# Designing a minibinder against a Suppressor of fused-like domain

The target is a Suppressor of fused-like domain-containing protein from Sphingomonadaceae, and the sequence used may be just one domain of it. The site is a largely hydrophobic stretch of beta strands, bordered by loops and an acidic helix. A 90-residue minibinder lays a central helix across the strands, with loops and a tail extending to either side.

Target sequence: MSELPTDFDVVVFPHHGERDIWTYATVGMAQPGDDAPIELHLFSPDRSDAIVEILYAVVHYHRTGTRLGLGDSVNFGRPWLSGATCDHGLISLPYLDGPELEIGTIGINTVHFYWLVPITAAEKAYKARHGLEALETRFEEGGLDYCNPARPSMV

Starting binder: GLKKPKLEDPESRQIPVDELRRLRPNLGDPNTLFTIETLLWIMLHYLIEDDVREIMKEAGYTDEEVNRLVEKVKEQKRRTKGKRGRRNFR

Folding the sequences together gives this model.
Amino acid sequence: MSELPTDFDVVVFPHHGERDIWTYATVGMAQPGDDAPIELHLFSPDRSDAIVEILYAVVHYHRTGTRLGLGDSVNFGRPWLSGATCDHGLISLPYLDGPELEIGTIGINTVHFYWLVPITAAEKAYKARHGLEALETRFEEGGLDYCNPARPSMV
Amino acid sequence: GLKKPKLEDPESRQIPVDELRRLRPNLGDPNTLFTIETLLWIMLHYLIEDDVREIMKEAGYTDEEVNRLVEKVKEQKRRTKGKRGRRNFR
């Protein structure tokens, strides 16, 4: 995209540890002049150009539209994948990757590395009404299937 | 954290090689250096250090550049830890 930083890319890592997933991570979403620089990552069971395209679209919105941060949601206007129930993304703490990733001192900047979670429109509405903690409690208690954007809504 | 297996997927390896190669000519530019260090932060989280060093060498970084940049990011990781509530996802 012409408005994305020229150094922007999405890197992909295969399964690691006990997880049977692919990790997609942005690089260059954060820029040194940002008030609150962030990078995003997400998980998928498959290698897919569609997942990379989602990250490109979210970063484009972040850089050219409304700056995103923890607890924000993004309305994609379309499903994550063809036929998926999830059509929004939630910017959440990196609960799977742990504190080793979460906050990085990169030069003079503090960069936050957040998790982009597939959510439904109903879940976005629930978060708006009840707050991020309430939604994430539902996810934790119900066993969020975070690699499956076709999962049933949990609200 | 997570146990980090050796990186065996060729495309996953090639993507950071290509990005690091593209960035290297501007290593003296602070904005480019920021992106290189951000990428190394991510790579050192997901990959074993030997793979990270090998990827940088393949991308054309000298031994001295690899050592300096990798050790800088490792030191930053030792000093910087996020604070967060625990949630158990699988």

Every structure here is predicted, and each effect on binding is judged from a model's assessment of the interface, never measured. Each round makes substitutions in the working design, the best binder so far.

## The tail's tip and the end of the central helix

Round 1 puts leucine in place of the binder's Arg90, which only grazes the target's Tyr146. The variant scores level with the working design and is set aside. Leu90 packs against the target's Tyr95 and Trp115, but the binder's Glu11 loses its salt bridge to the target's Arg47, so gains and losses may cancel.

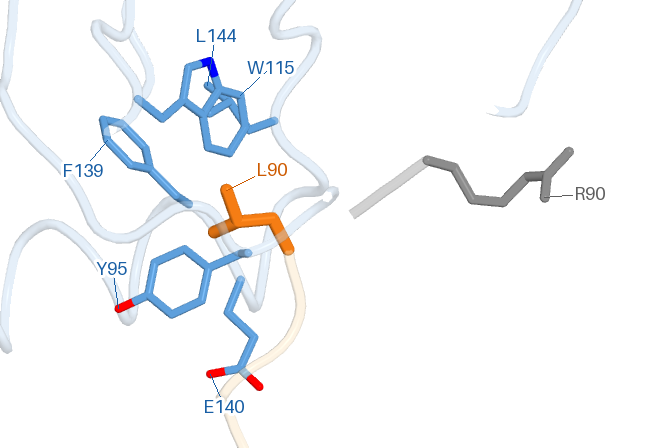
Leucine in place of Arg90 near Tyr95 and Trp115, with the old side chain gray (overlaid on the new pose), the new one orange and target residues blue. Each close-up shows one of several predicted models, with close polar atoms joined by dashes; the text follows the consensus of the predictions, so the two can differ.

Round 2 tries valine in place of Tyr46, a central-helix residue that packs on the target's Phe13, His16, Thr23 and Asp97 and hydrogen-bonds to Asp97. This scores below the working design. Of those partners, Val46 keeps only Phe13. Valine is probably too short for this space, and its branching near the backbone suits a helix poorly.

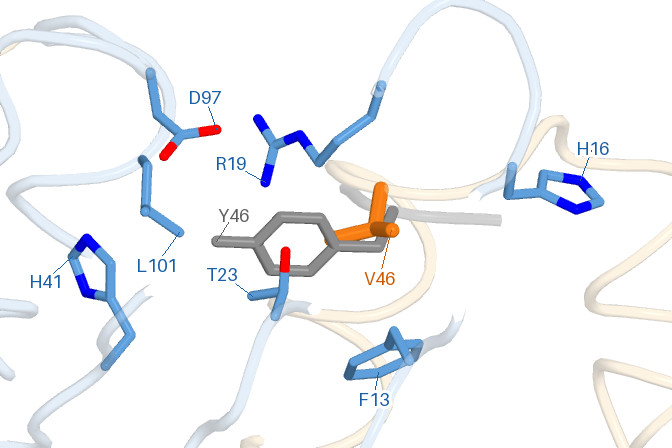
Valine in place of Tyr46, with the target's Phe13, His16, Thr23 and Asp97.

Round 3 pairs leucine in place of the same Tyr46 with arginine in place of Gly82, whose backbone hydrogen-bonds to the target's Pro99. The pair scores about even and is not kept. Leu46 also touches only Phe13, while Arg82 exchanges the backbone bond for packing on the target's Ile103. Losing Asp97 is therefore not always costly. Leucine may fit the helix better than valine, or Arg82 may compensate.

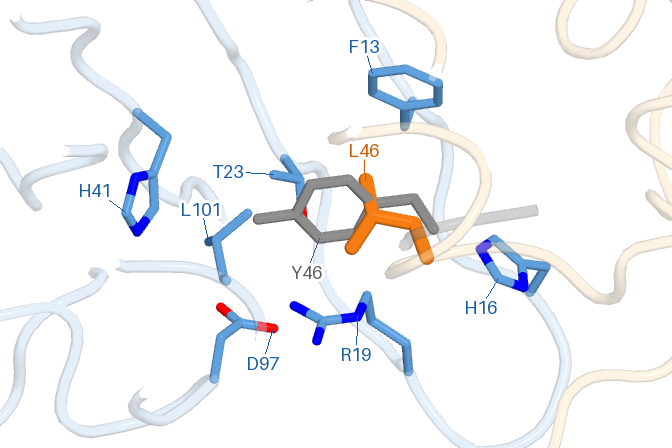
Leucine in place of Tyr46, with the target's Phe13, Thr23 and Asp97.

In round 4, lysine in place of Tyr46 comes with threonine in place of Leu2, which rests on the target's His16. The score hardly moves, and the working design stands. Thr2 has no steady partner, but Lys46 packs on the target's Phe13, hydrogen-bonds to Thr23 and forms a salt bridge with Asp97. A long chain with a polar tip seems able to cover much of tyrosine's role.

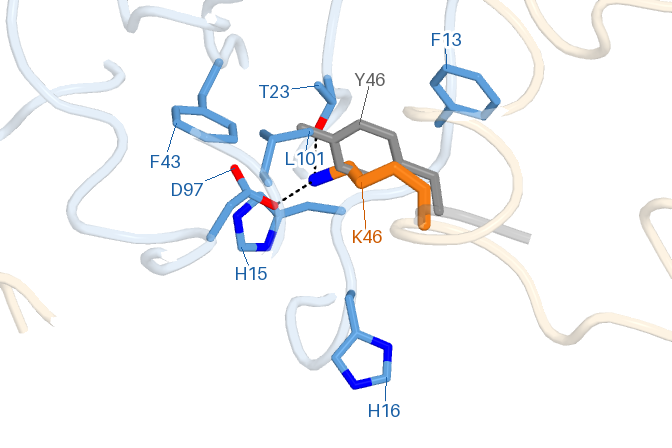
Lysine in place of Tyr46, with the target's Phe13, Thr23 and Asp97.

## Charged edges and hydrophobic packing

Round 5 puts lysine in place of Glu11, which pairs with the target's Arg47, and leucine in place of Arg87, which packs on the target's Tyr95 and forms salt bridges with Glu133, Glu136 and Glu140. The result scores on a par with the working design and is dropped. The pose shifts, leaving Lys11 without a steady contact and Leu87 on the target's loop from Leu93 to Glu102. New packing may offset the lost charge pairs.

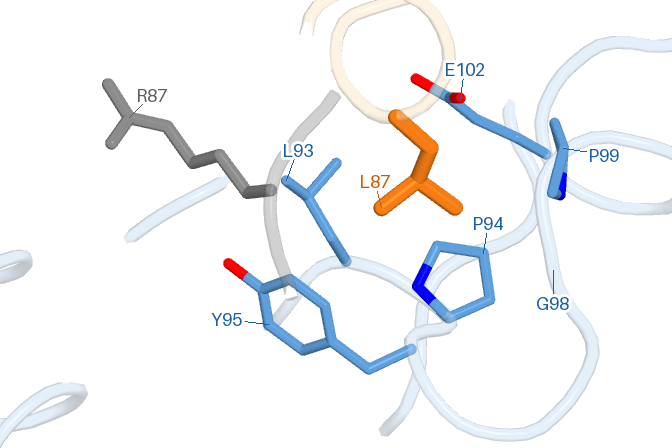
Leucine in place of Arg87, with the target's Leu93, Tyr95, Pro99 and Glu102 and the old binder overlaid.

Round 6 has aspartate in place of Arg22, which hydrogen-bonds to the backbone of the target's Thr6 and Asp7, and leucine in place of Arg86, which brushes the target's Glu140. It scores much the same, so neither stays. Asp22 loses steady contact, and Leu86 merely skims the target's Tyr95 and Gly98. Both arginines appear peripheral.

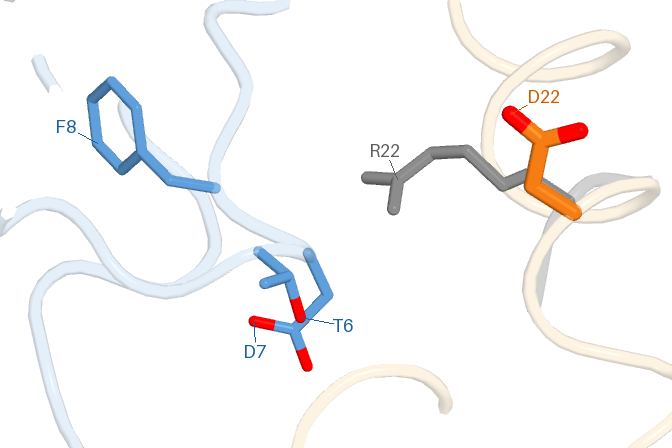
Aspartate in place of Arg22, with the target's Thr6, Asp7 and Phe8.

Round 7 alters the central helix, with lysine in place of Glu37, lightly touching the target's Ile106 and Gly107, and phenylalanine in place of Leu39, packed on the target's Val11. The working design scores above this variant. Lys37 packs on Ile106 and Phe39 adds the target's Val27, yet the binder's Trp41 loses its hydrogen bond to the target's Leu101 backbone, and binder Leu7 leaves target Pro14. The helix may sit less well, though neither substitution can be singled out.

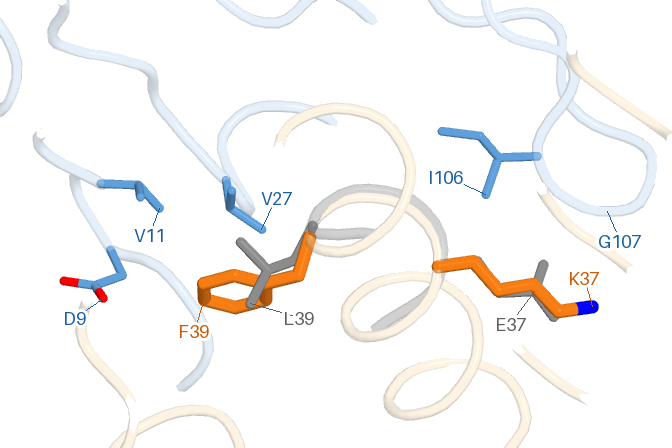
Phenylalanine in place of Leu39 and lysine in place of Glu37, with the target's Val11, Val27 and Ile106.

Round 8 tests leucine in place of Phe89, a tail residue nestled among the target's Tyr95, Trp115, Phe139, Glu140 and Leu144. It scores neither above nor below the working design, which remains. The pose shifts and Leu89 finds no steady partner. That so much packing can vanish without cost suggests the prediction depends little on this part of the tail.

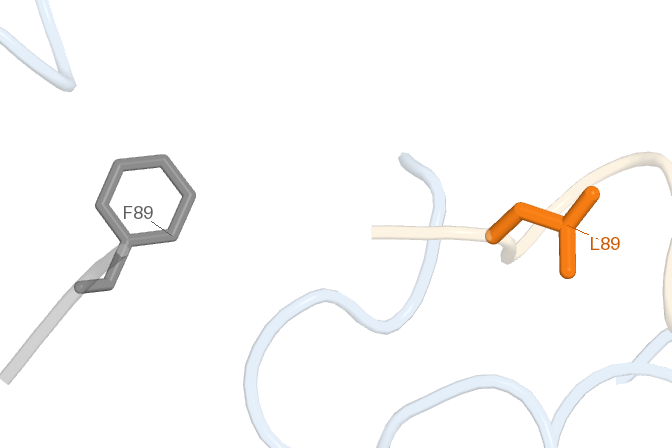
Leucine in place of Phe89, with the old binder overlaid and no target residue near enough to draw.

Round 9 combines methionine in place of Phe34, which spans the target's Ala30 to Pro32, Ile106, Asn109 and Val111, with alanine in place of Arg87, the partner of the acidic helix. The two designs score alike, and the variant is discarded. Met34 gives up Ile106 and Val111 but keeps the rest, while Ala87 moves to the target's Pro94, Gly98 and Glu102. Flexible methionine may be an adequate stand-in, and the tail again seems to have another resting place.

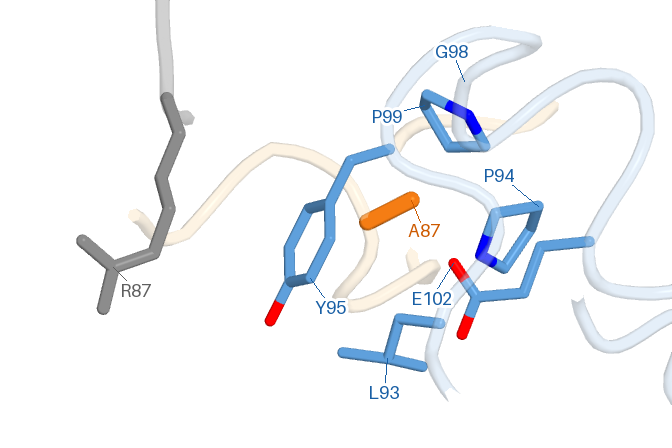
Alanine in place of Arg87, with the target's Pro94, Gly98 and Glu102 and the old binder overlaid.

## The flanking loops and the strand face

Round 10 places glutamate in place of Lys3, which makes only glancing contact with the target's His16 and Gly17. It scores above the working design and replaces it. Glu3 has no steady partner, and the binder's Met43 slips off the target's Phe13, so the contacts do not explain the gain. A change in the loop's charge or shape may matter.

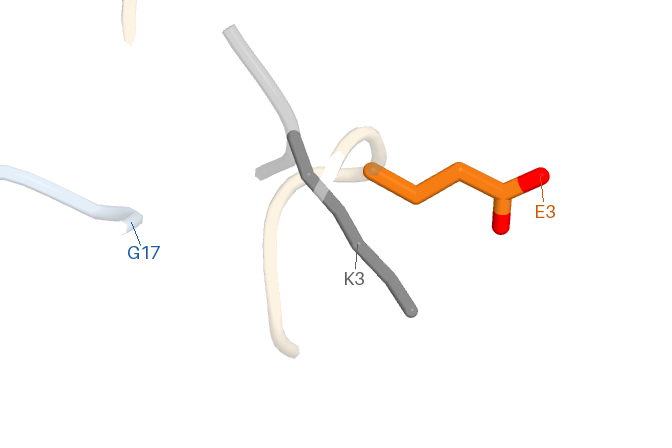
Glutamate in place of Lys3, with the target's Gly17.

Round 11 brings asparagine in place of Leu47, packed on the target's Phe13, and aspartate in place of Lys77, just within reach of the target's Glu100. This scores far below the working design. Asn47 only brushes Phe13 and His16, Asp77 has no steady contact, and the pose shifts, parting the binder's Asp9 from the target's Trp22 and Arg47. Lost hydrophobic cover on Phe13 is a plausible cause, but so is an added negative charge near Glu100.

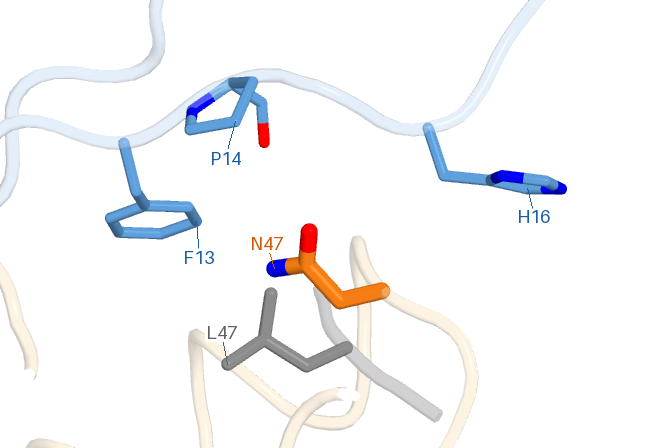
Asparagine in place of Leu47, with the target's Phe13, Pro14 and His16.

Round 12 uses tyrosine in place of Arg86, still only skimming the target's Glu140. It scores even with the working design and is not adopted. Tyr86 packs broadly on the target's loop, including Leu93, Tyr95 and Pro99, and hydrogen-bonds to Glu102. Extra tail contact apparently adds little to predicted binding.

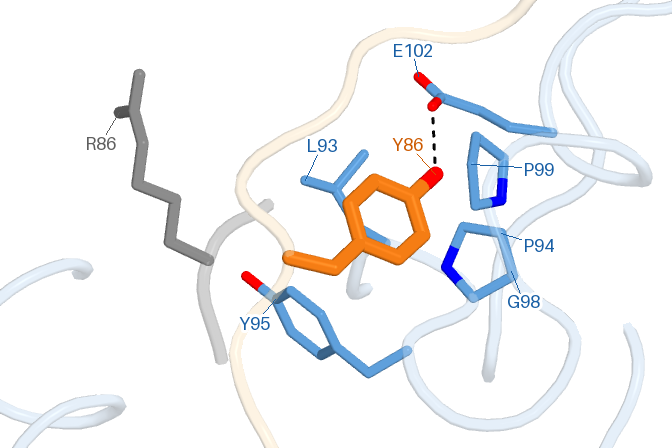
Tyrosine in place of Arg86, with the target's Leu93, Tyr95, Pro99 and Glu102.

Round 13 sets proline in place of Ile42, which packs on the target's Phe13 and Phe113, and valine in place of Gln76, which lies against the target's Thr105. The variant scores below the working design. Both new residues keep those partners, although the binder's Thr80 loses its hydrogen bond to Thr105. Proline cannot donate a backbone hydrogen bond and probably strains the central helix, but Val76 may share the blame.

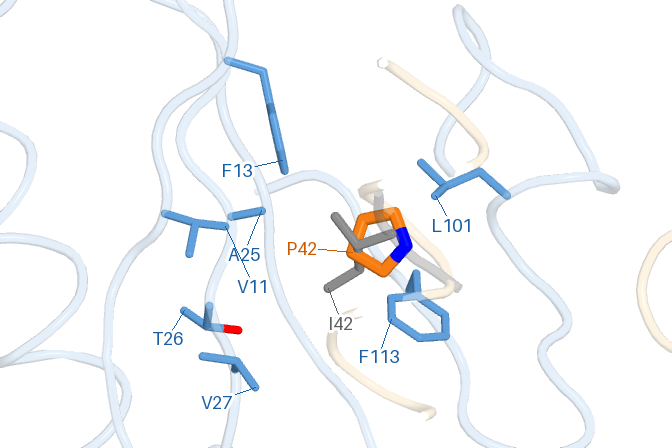
Proline in place of Ile42, with the target's Phe13, Val27 and Phe113.

Round 14 takes lysine in place of Arg22, now only loosely touching the target's Thr6 to Phe8, and leucine in place of Gly82, backbone-bonded to the target's Pro99. The pair scores no differently overall and is left behind. Lys22 hydrogen-bonds to the Thr6 backbone, while Leu82 trades Pro99 for the target's Ile103, as arginine did. These look like roughly equal exchanges.

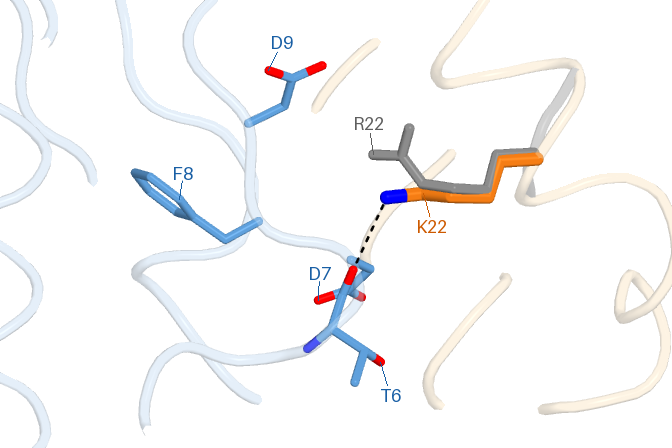
Lysine in place of Arg22, with the target's Thr6, Asp7 and Phe8.

Round 15 puts phenylalanine in place of both Pro5, currently without a steady contact, and Leu39, now on the target's Val11 and Val27. It scores close to the working design, which carries on. Phe5 packs on the target's Phe13, Pro14 and His16, and Phe39 keeps leucine's partners. Either the ring at 39 is tolerated, pointing to Lys37 in round 7, or Phe5 masks its cost.

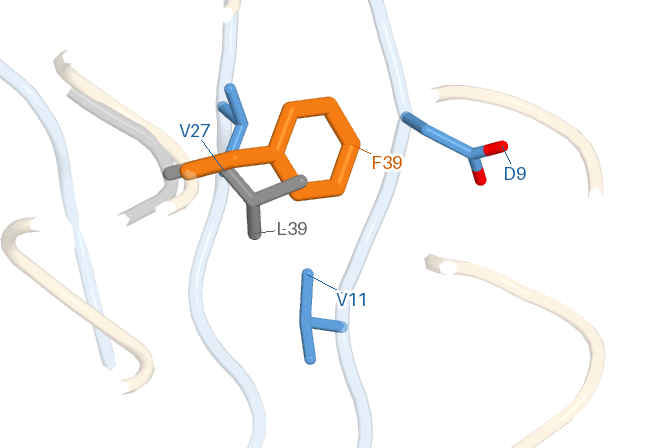
Phenylalanine in place of Leu39, with the target's Asp9, Val11 and Val27.

Round 16 joins valine in place of that same Pro5 with proline in place of Lys83, whose backbone hydrogen-bonds to the target's Glu102. This scores above the working design, and both substitutions go forward. Val5 packs on the target's His16, and the binder's Leu7 gains the target's Phe13. Pro83 makes only faint contact, but binder Lys81 and Arg86 settle on target Glu100 and Leu93. Better packing near Phe13 or a stiffer tail could be responsible.

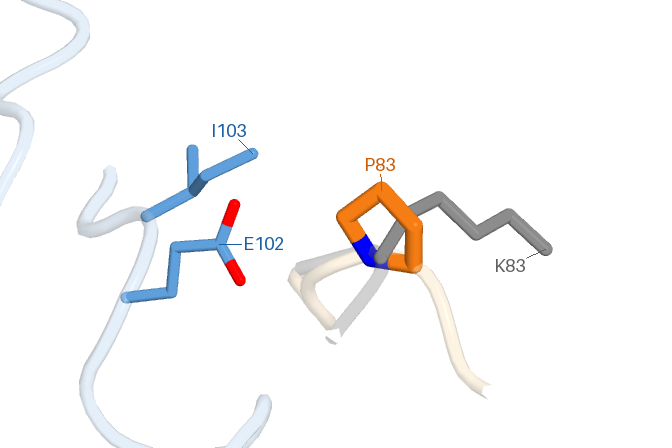
Proline in place of Lys83, with the target's Glu102 and Ile103.

Round 17 tries tyrosine in place of Glu3, which grazes the target's His16, and isoleucine in place of Met43, again packed on the target's Phe13. The variant scores far below the working design. Tyr3 meets the target's Glu18 and Ile43 keeps Phe13, but the binder's Leu7 leaves that ring, and binder Asp9 and Ser12 lose their bonds to the target's Arg47. Removing the favorable glutamate, adding a branched residue to the helix, or both may unsettle this region.

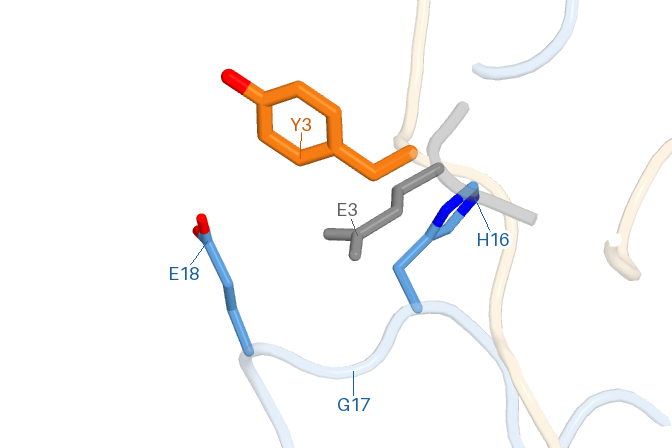
Tyrosine in place of Glu3, with the target's His16, Gly17 and Glu18.

Round 18 puts alanine in place of the binder's Asp9, which packs on the target's Trp22 and forms a salt bridge with Arg47. It scores below the working design. The pose shifts, carrying Ala9 to the target's Glu53 and Tyr56, while binder Leu7 leaves target Phe13 and Pro14 and binder Glu11 loses Arg47. The aspartate likely holds this segment in position.

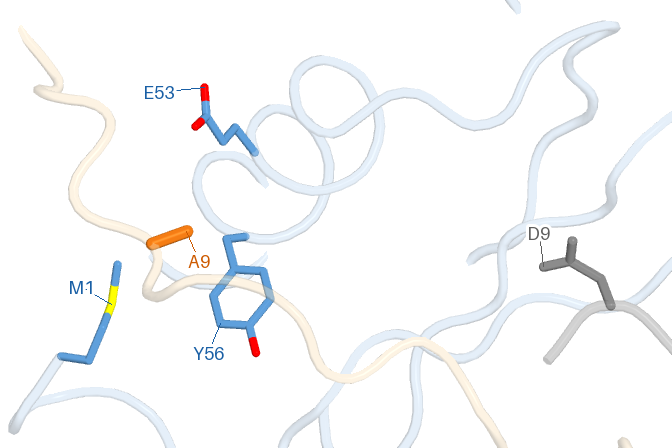
Alanine in place of the binder's Asp9, with the target's Glu53 and Tyr56 and the old binder overlaid.

## The whole interface

The best design comes from round 16, with glutamate in place of Lys3, valine in place of Pro5 and proline in place of Lys83. It scores above the starting binder, and its interface is predicted with confidence.

Final binder: GLEKVKLEDPESRQIPVDELRRLRPNLGDPNTLFTIETLLWIMLHYLIEDDVREIMKEAGYTDEEVNRLVEKVKEQKRRTKGPRGRRNFR

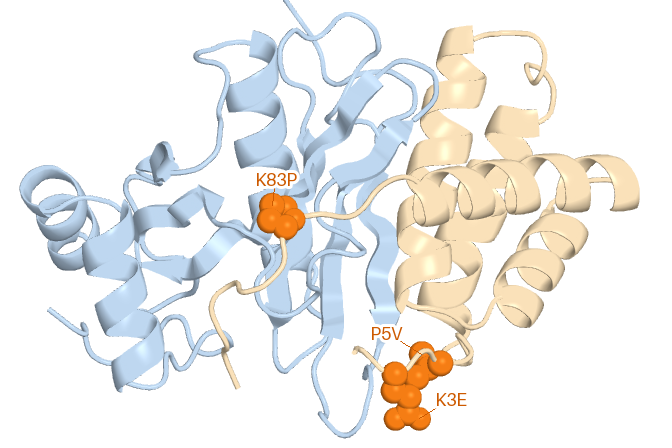
The final complex, with the target pale blue, the binder pale orange and the side chains that differ from the start as orange spheres.

The predictions favor an intact central helix with hydrophobic side chains facing the strands. The binder's Ile42, Met43 and Tyr46, helped by Leu7 and Leu47, surround the target's Phe13. Binder Phe34, Leu39 and Trp41 cover the target's Val11, Val27, Ile103, Ile106 and Phe113, while binder His45 and Tyr46 hydrogen-bond to the target's Asp97. Position 46 suits a longer side chain, with lysine and leucine tolerated in paired substitutions.

At the edge, the predictions favor an acid at binder position 9 facing the target's Arg47, glutamate at 3, and valine at 5 together with proline at 83. The tail from 86 to 90 is permissive, and more contact there brings no clear gain. Valine at 46 and alanine at 9 are best avoided. On the weaker evidence of paired substitutions, so are proline or isoleucine at 42 and 43 respectively, lysine at 37, tyrosine at 3, asparagine at 47 and aspartate at 77.